The target is a WXG100 family type VII secretion target from Mycobacteroides abscessus.

Target sequence: MKISQVRGWHLSDLTDTATGLRNGAAQLDEHALTVINGMDGVSTNWEGEARDAYAVKVKDHGEEFFQRKQRWNNAAAVLDKGAQQMGLLRDELLKRVDDPAVQQMFNITDDGGVTLKPEYQATRGIVNTCGSACFRRPPFQLIRSVPSPPTG

Starting minibinder sequence: MTLTQMIKQVKALIKAIEEVQKDFEKDKKKKGKKGKKKEIKIIKKFEFILKQAKFPLKVLLKILKKLKKKLN

Co-folded model of the target and the binder:
């Protein structure tokens, strides 16, 4: 994956899935109530071991639905928080990559590679003819979100 | 936010996703045999979305480590 792919993140898929999980969790509550209410209607008309075995199964299904509801709601919360956090991380990455001061001094490849531009490589290695010009390059602007003006 | 803080948050988010994947293994096994069709579809979509989120986060982590190494 490349920086350009990070720019194109579709975080709505995460939040849409979270909504689907919450809606599914709400349907689990409705299904549990339907099963319990159906048992009450049937249990008033029959007795014995078969009724008792069915009542145990109804209780087990209700507990299973409740546990699944809790897992699905928790997963939905993780997806919503995750979408928010991924958006913030994307914005922070792009703020650094798209910083004009950074782009002026460095080539940043789409895979995250960082190289110093050729015009700044020469000032680092050879200084015969650029003694005063070397004092004008902007230091320390690459790692800060607040631009610092070059000092003479 | 510093690059070190971003790396820490990416790692924490990957861990949170992995914990949710572990919790859902119970639902996957049970519903893979006799579950309701609608519940299986939701579980399968959720599983796909978690994989689609975790991969970009791992690559973001690699990009952030490269940037931290070169811009420090």
């Amino acid at each position: 994956m490349k920086i350009s792919q990070v720019r194109g993140w579709h975080l709505s898929d995460l939040t849409d899935t979270a909504t689907g999980l919450r809606n599914g969790a709400a349907q689990l509550d409705e299904h549990a109530l339907t099963v319990i209410n159906g048992m009450d209607g049937v249990s008033t008309n029959w007795e014995g071991e078969a009724r008792d075995a069915y009542a145990v199964k109804v209780k087990d299904h209700g507990e299973e639905f409740f546990q699944r509801k809790q897992r699905w709601n928790n997963a939905a919360a993780v997806l919503d928080k995750g979408a928010q956090q991924m958006g913030l991380l994307r914005d922070e990455l792009l703020k650094r990559v798209d910083d004009p001061a950074v782009q002026q001094m460095f080539n940043i490849t789409d895979d995250g590679g960082v190289t110093l531009k050729p015009e700044y490589q020469a000032t680092r290695g050879i200084v015969n003819t650029c003694g005063s010009a070397c004092f004008r390059r902007p230091p320390f602007q690459l790692i800060r979100s607040v631009p610092s003006p070059p000092t003479g | 936010m510093t690059l070190t803080q971003m790396i820490k948050q990416v790692k924490a988010l990957i861990k949170a996703i992995e914990e949710v994947q572990k919790d859902f293994e119970k639902d996957k096994k049970k519903k893979g045999k006799k579950g309701k069709k609608k519940e299986i579809k939701i579980i399968k979509k959720f599983e796909f979305i978690l994989k689609q989120a975790k991969f970009p986060l791992k690559v973001l982590l690699k990009i952030l480590k490269k940037l931290k190494k070169k811009l420090n």

All structures here, and all verdicts on whether binding rises, falls or holds steady, come from computation rather than measurement.

Following the substitution of binder phenylalanine 24 to leucine, the first variant is predicted to bind less tightly than the template (the best design so far, here the starting sequence). Phe24 sits in the first helix, with its ring against the target's Leu21, Arg71, Trp72 and Ala75. Leucine keeps only Trp72, and the binder's Phe46 also loses its packing on target Ala75 and Leu79. Leucine is hydrophobic too, so the likely problem is that it lacks the reach and flat face needed to cover this patch.

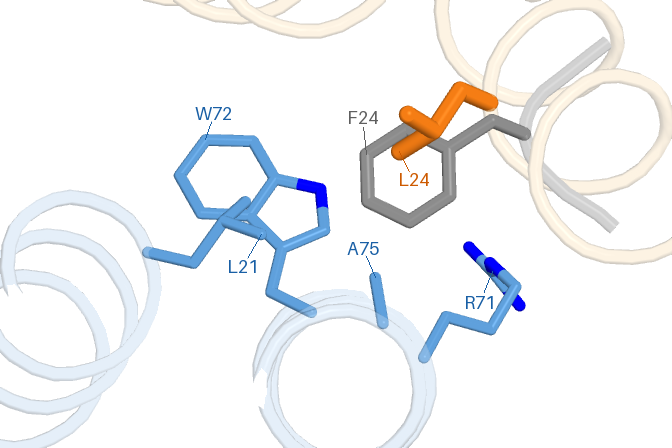
Phenylalanine 24 to leucine beside target Leu21, Arg71, Trp72 and Ala75, with the old side chain gray, the new one orange and target residues blue, as in all the close-ups. Dashes in these pictures mark polar contacts in a single prediction; the text goes by what most predictions agree on, which may be fewer bonds.

Predicted binding after changing binder methionine 1 to asparagine is far worse than the template's. The N-terminal methionine packs against target Glu92 and makes a backbone hydrogen bond to target Arg96. Asparagine holds no stable contact, and although the binder's Thr2 takes up with Arg96, that does not make up the loss. A long, nonpolar side chain may be what keeps this loose end seated.

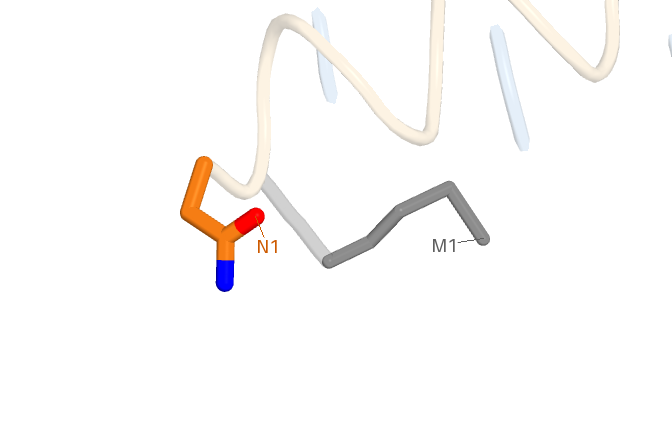
Methionine 1 to asparagine, with the old binder laid onto the new pose and no target residue near enough to draw.

With phenylalanine 24 to valine, the binder likely ranks below the template. Valine has no lasting contact with the target, not even the one with Trp72 that leucine retains. The binder's Phe46 again leaves target Leu79, and its Ile49 leaves target Leu14. Both smaller aliphatic residues fall short here, which suggests the site needs the bulk of the ring.

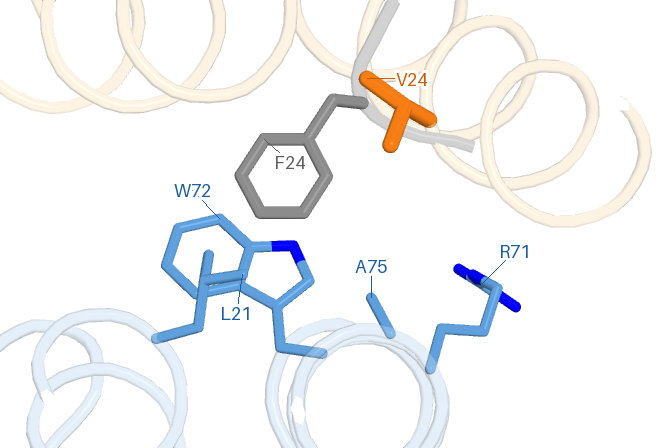
Phenylalanine 24 to valine, shown with target Leu21, Arg71, Trp72 and Ala75.

After isoleucine 42 to methionine, the binder is expected to hold the target about as tightly as the template, which stays unchanged. Both residues pack on target Trp72 from the second helix, so one nonpolar side chain seems able to stand in for the other. The binder's Phe46 loses target Ala75 and Leu79 here too, at no apparent cost, a reason not to blame those particular losses for the results at position 24.

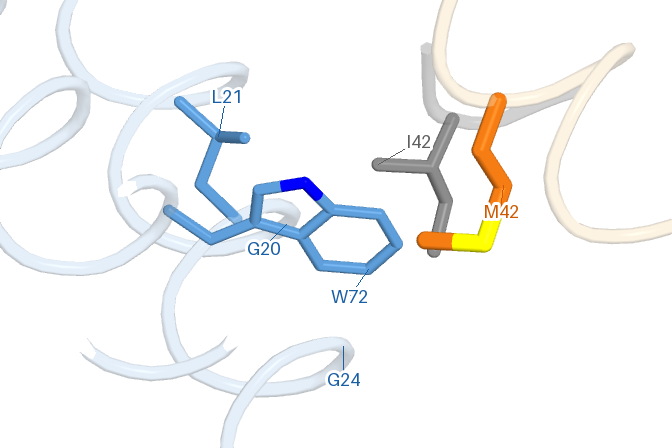
Isoleucine 42 to methionine, shown with target Gly20, Leu21, Gly24 and Trp72.

Computed binding after lysine 36 to glutamine is on par with the template's, and the lysine stays. It lies in the loop between the binder's helices, where it packs on and hydrogen bonds to target His31. Glutamine gives up both interactions. A polar contact from a flexible loop competes with water, which may be why this one is worth so little.

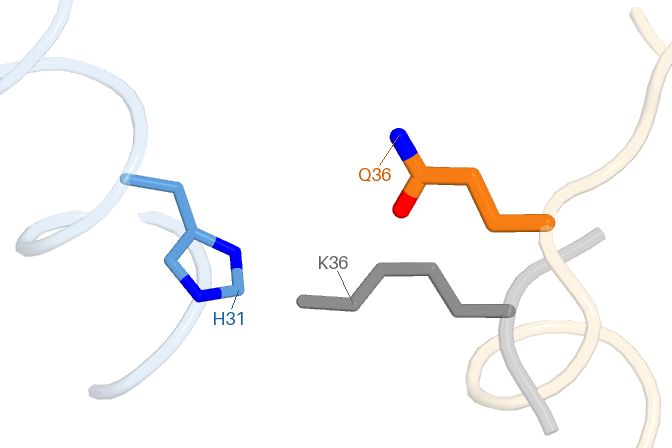
Lysine 36 to glutamine, shown with target His31.

With leucine 67 to glutamine, the variant likely ranks below the template. Leu67, late in the binder's second helix, only grazes target Leu93, Val97, Gly112 and Val114. Glutamine brushes the same residues except Val114, and the binder's Lys66 loses its hydrogen bond to the backbone of target Asp111. These surroundings are mostly nonpolar, so an amide is probably a poor fit even where contact is light.

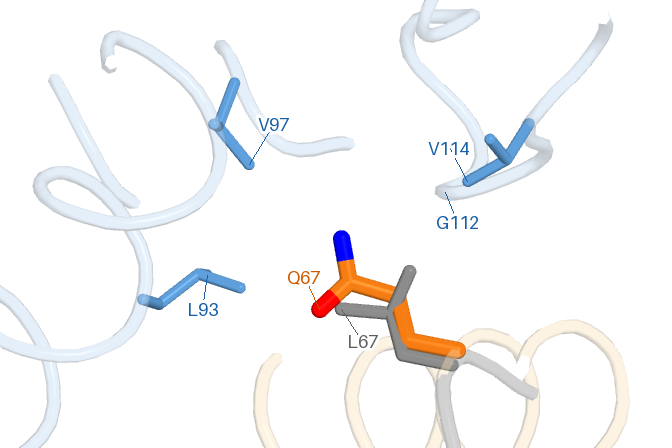
Leucine 67 to glutamine, shown with target Leu93, Val97, Gly112 and Val114.

Following leucine 67 to asparagine, the binder is predicted to bind far less tightly than the template. Asparagine gains a hydrogen bond to the backbone of target Gly112, but the light nonpolar contacts go, and the binder's Leu71 comes off target Phe106. Asparagine is shorter than glutamine and less at home in a helix, which could explain the larger penalty. A new hydrogen bond does not necessarily pay for a lost hydrophobic residue.

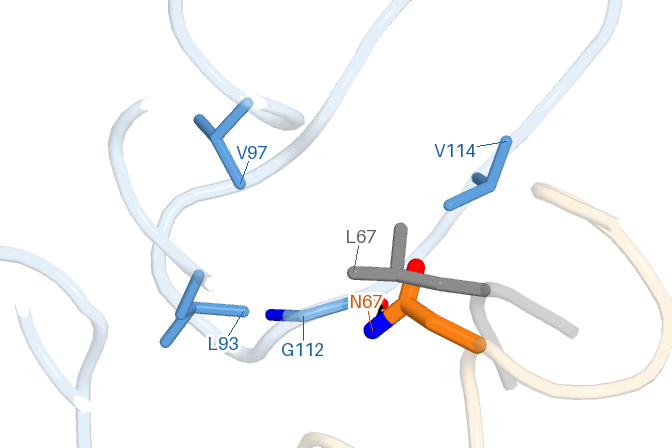
Leucine 67 to asparagine, shown with target Leu93, Val97, Gly112 and Val114.

Modelled binding after valine 59 to phenylalanine is better than the template's. From the binder's second helix, valine reaches only the target's Met1, whereas the ring spreads over target Met1, Lys2, Ile3, Val6 and Asp111. Nearby, binder Leu67 now packs on target Val114 and binder Lys70 on target Phe106. Filling the space by the target's N-terminus appears to outweigh the loss of binder Lys66's salt bridge and hydrogen bond to Asp111. This variant becomes the template.

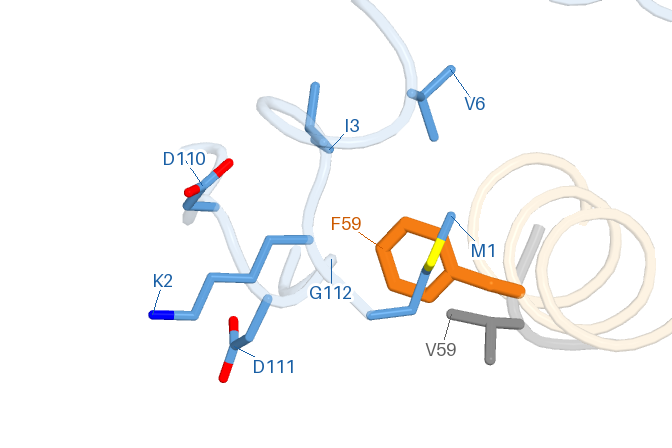
Valine 59 to phenylalanine, shown with target Met1, Lys2, Ile3, Val6 and Asp111.

With methionine 1 to serine, the binder likely ranks far below the new template. Like asparagine, serine loses the packing on target Glu92 and the backbone hydrogen bond to target Arg96, leaving the binder's Thr2 to lean on that arginine. Both short polar residues give the same result, supporting the idea that methionine's side chain positions the terminal backbone.

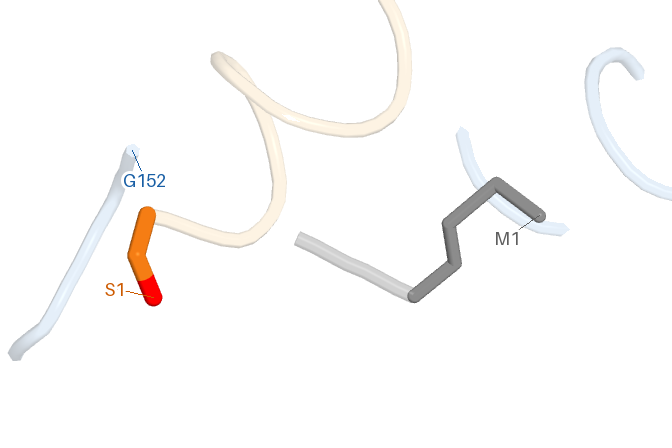
Methionine 1 to serine, with the old binder laid onto the new pose and target Gly152 drawn.

Following aspartate 23 to serine, the binder is expected to bind about as tightly as the template, which is kept. Either residue, in the first helix, only skims target Arg71. An acid near an arginine might look important, but Asp23 forms no salt bridge with it, so there is probably little to lose.

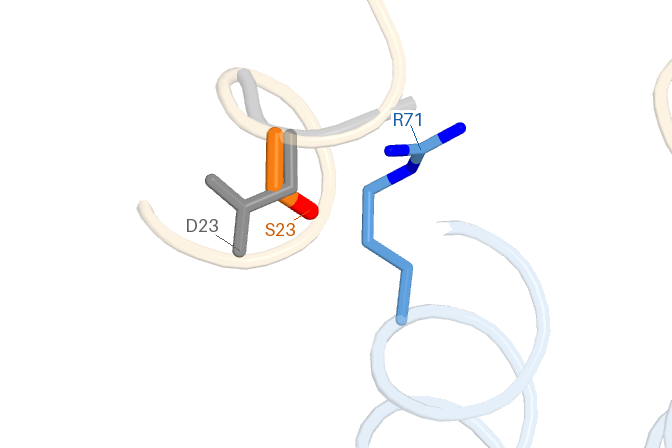
Aspartate 23 to serine, shown with target Arg71.

Predicted binding after lysine 66 to tyrosine is far worse than the template's. In this template, binder Lys66 makes only glancing contact with target Gly112, Gly113 and Val114, and tyrosine packs against all of them. However, binder Phe59 loses target Ile3 and binder Lys70 loses target Phe106. The rigid ring may prop the helix away from better contacts, though these changes alone do not clearly explain so large a drop.

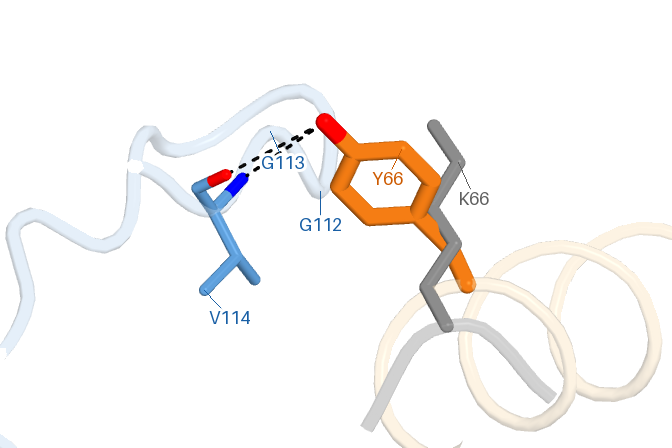
Lysine 66 to tyrosine, shown with target Gly112, Gly113 and Val114.

With leucine 57 to glutamate, the binder likely ranks far below the template. Leu57, midway along the second helix, packs on target Met86. The variant cannot be placed on the target with confidence, so there are no new contacts to interpret. A plausible cause is the cost of burying a carboxylate against a nonpolar methionine.

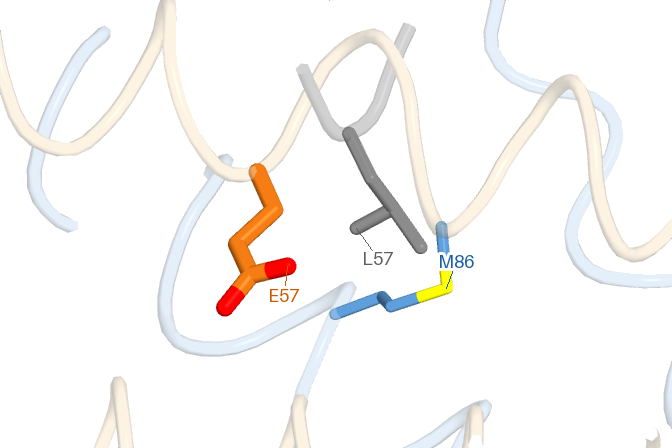
Leucine 57 to glutamate, shown with target Met86.

After lysine 70 to glutamine, the binder is predicted to bind as tightly as the template, and the substitution is not carried forward. Both side chains, near the binder's C-terminus, lie against target Phe106 and Val114. The contact presumably comes from the methylene groups they share, with the positive charge adding little.

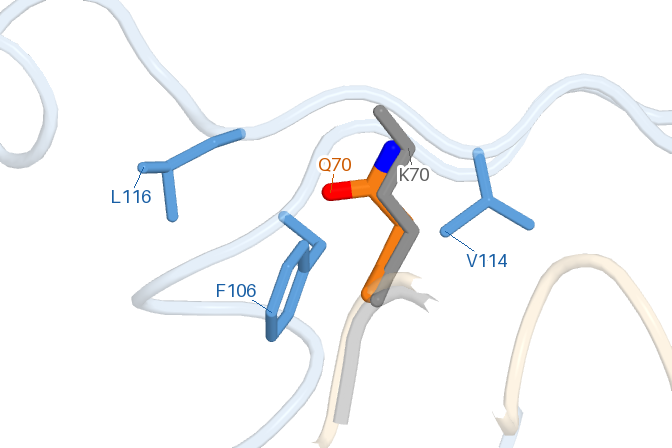
Lysine 70 to glutamine, shown with target Phe106, Val114 and Leu116.

Computed binding after leucine 60 to proline is far worse than the template's. Binder Leu60 packs on target Leu89 and Leu93, and proline keeps both while adding Trp9. The losses are elsewhere: the binder's Met1 and Leu3 let go of the target's Glu92 and Arg96 region. Proline has no backbone amide hydrogen to donate, so it probably distorts the second helix and shifts how the first one sits.

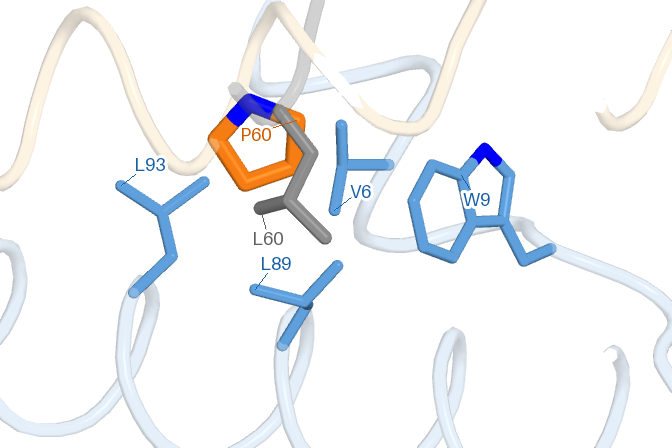
Leucine 60 to proline, shown with target Val6, Trp9, Leu89 and Leu93.

With phenylalanine 59 to leucine, the variant likely ranks below the template. Leucine touches only the target's Met1, as valine did, giving up Lys2, Ile3, Val6 and Asp111. Binder Lys66 recovers its hydrogen bond to the backbone of target Asp111, but that is not enough. Taken with valine, this suggests that the ring's size and shape matter beyond simple hydrophobicity.

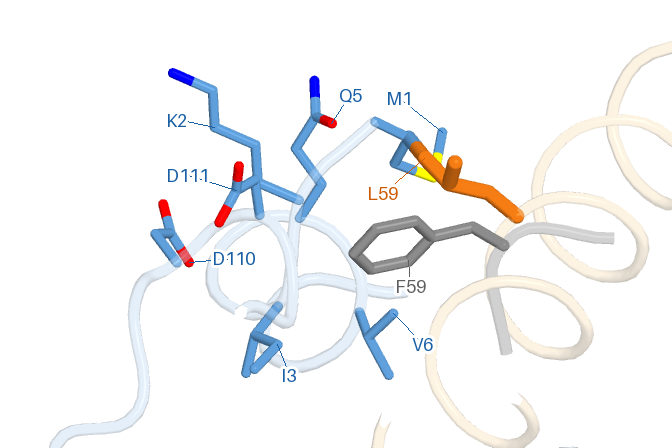
Phenylalanine 59 to leucine, shown with target Met1, Lys2, Ile3, Val6 and Asp111.

Following isoleucine 49 to leucine, the binder is predicted to bind far less tightly than the template. Ile49, in the second helix, packs on target Leu14 and Thr17, and leucine keeps these and adds Asp13. Meanwhile, binder Phe46 loses target Thr17, and binder Asp27 loses its hydrogen bond to target Trp72. Moving the branch point may disturb a snug fit, but the contacts do not really account for the size of the effect.

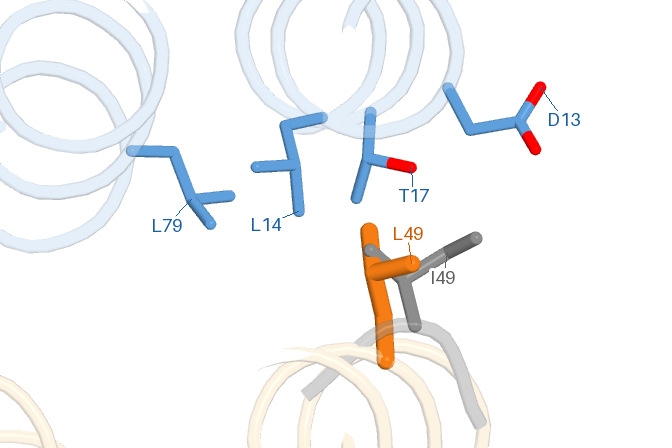
Isoleucine 49 to leucine, shown with target Asp13, Leu14, Thr17 and Leu79.

Modelled binding after leucine 57 to arginine is far worse than the template's. As with glutamate, no reliable pose emerges to replace the one in which binder Leu57 rests on target Met86. Since both signs of charge fare badly, the site probably needs a nonpolar residue.

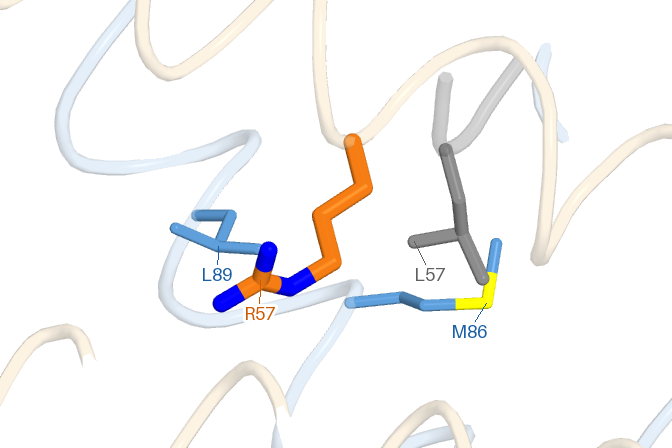
Leucine 57 to arginine, shown with target Met86 and Leu89.

With proline 56 to arginine, the binder likely ranks above the template. Arginine keeps the proline's packing on target Met1 and Trp9, extends it to Met86, and forms a salt bridge with target Asp13. Binder Leu60 also regains target Trp9, although binder Phe59 loses target Asp111. Arginine seems to suit a spot where its long stem can lie on nonpolar groups while its tip reaches an acid. Removing a proline from the second helix may help as well, and this variant cannot separate the two effects. The substitution is kept.

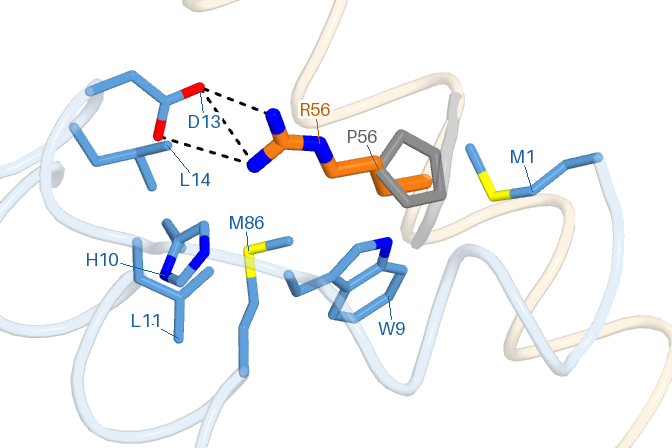
Proline 56 to arginine, shown with target Met1, Trp9, Asp13 and Met86.

That variant is the best overall, carrying valine 59 to phenylalanine and proline 56 to arginine. It is predicted to bind far better than the starting design, with a confidently modelled interface.

Final sequence: MTLTQMIKQVKALIKAIEEVQKDFEKDKKKKGKKGKKKEIKIIKKFEFILKQAKFRLKFLLKILKKLKKKLN

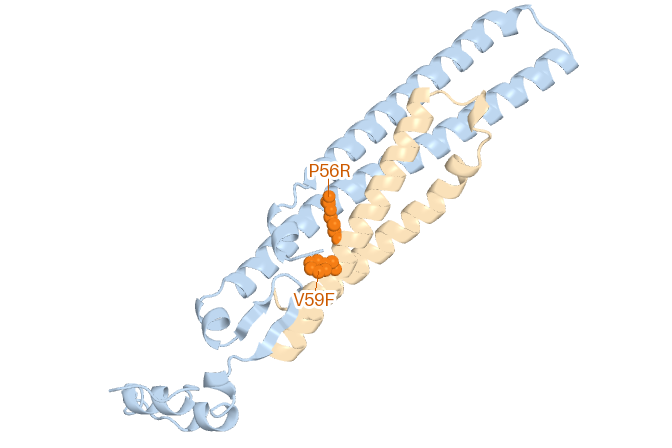
The final complex, with the target pale blue, the binder pale orange and the side chains that differ from the start as orange spheres.

For this target, the predictions favor a long nonpolar binding face with aromatic rings at binder positions 24 and 59. Phe24 covers the target's Leu21, Arg71, Trp72 and Ala75, while Phe59 fills the space by the target's Met1, Lys2 and Val6. They also favor the binder's Met1 against target Glu92 and Arg96, Ile49 against target Leu14 and Thr17, Leu57 on target Met86, and leucines at binder positions 60 and 67.

Charge looks useful where it has a partner, as binder Arg56 has in target Asp13. Binder Asp27 and Glu39 also pair with target Arg68 in the model, though they and the well-packed Phe46 go untested. Binder positions 23, 36 and 70 tolerate the neutral polar residues tried, and 42 accepts methionine.

The predictions argue against smaller aliphatic residues at binder positions 24 and 59, short polar residues at 1, amides at 67, either charge at 57, proline at 60, tyrosine at 66 and even leucine at 49. Several of these add a contact and still lose predicted binding, so judge a substitution by what happens across the whole interface.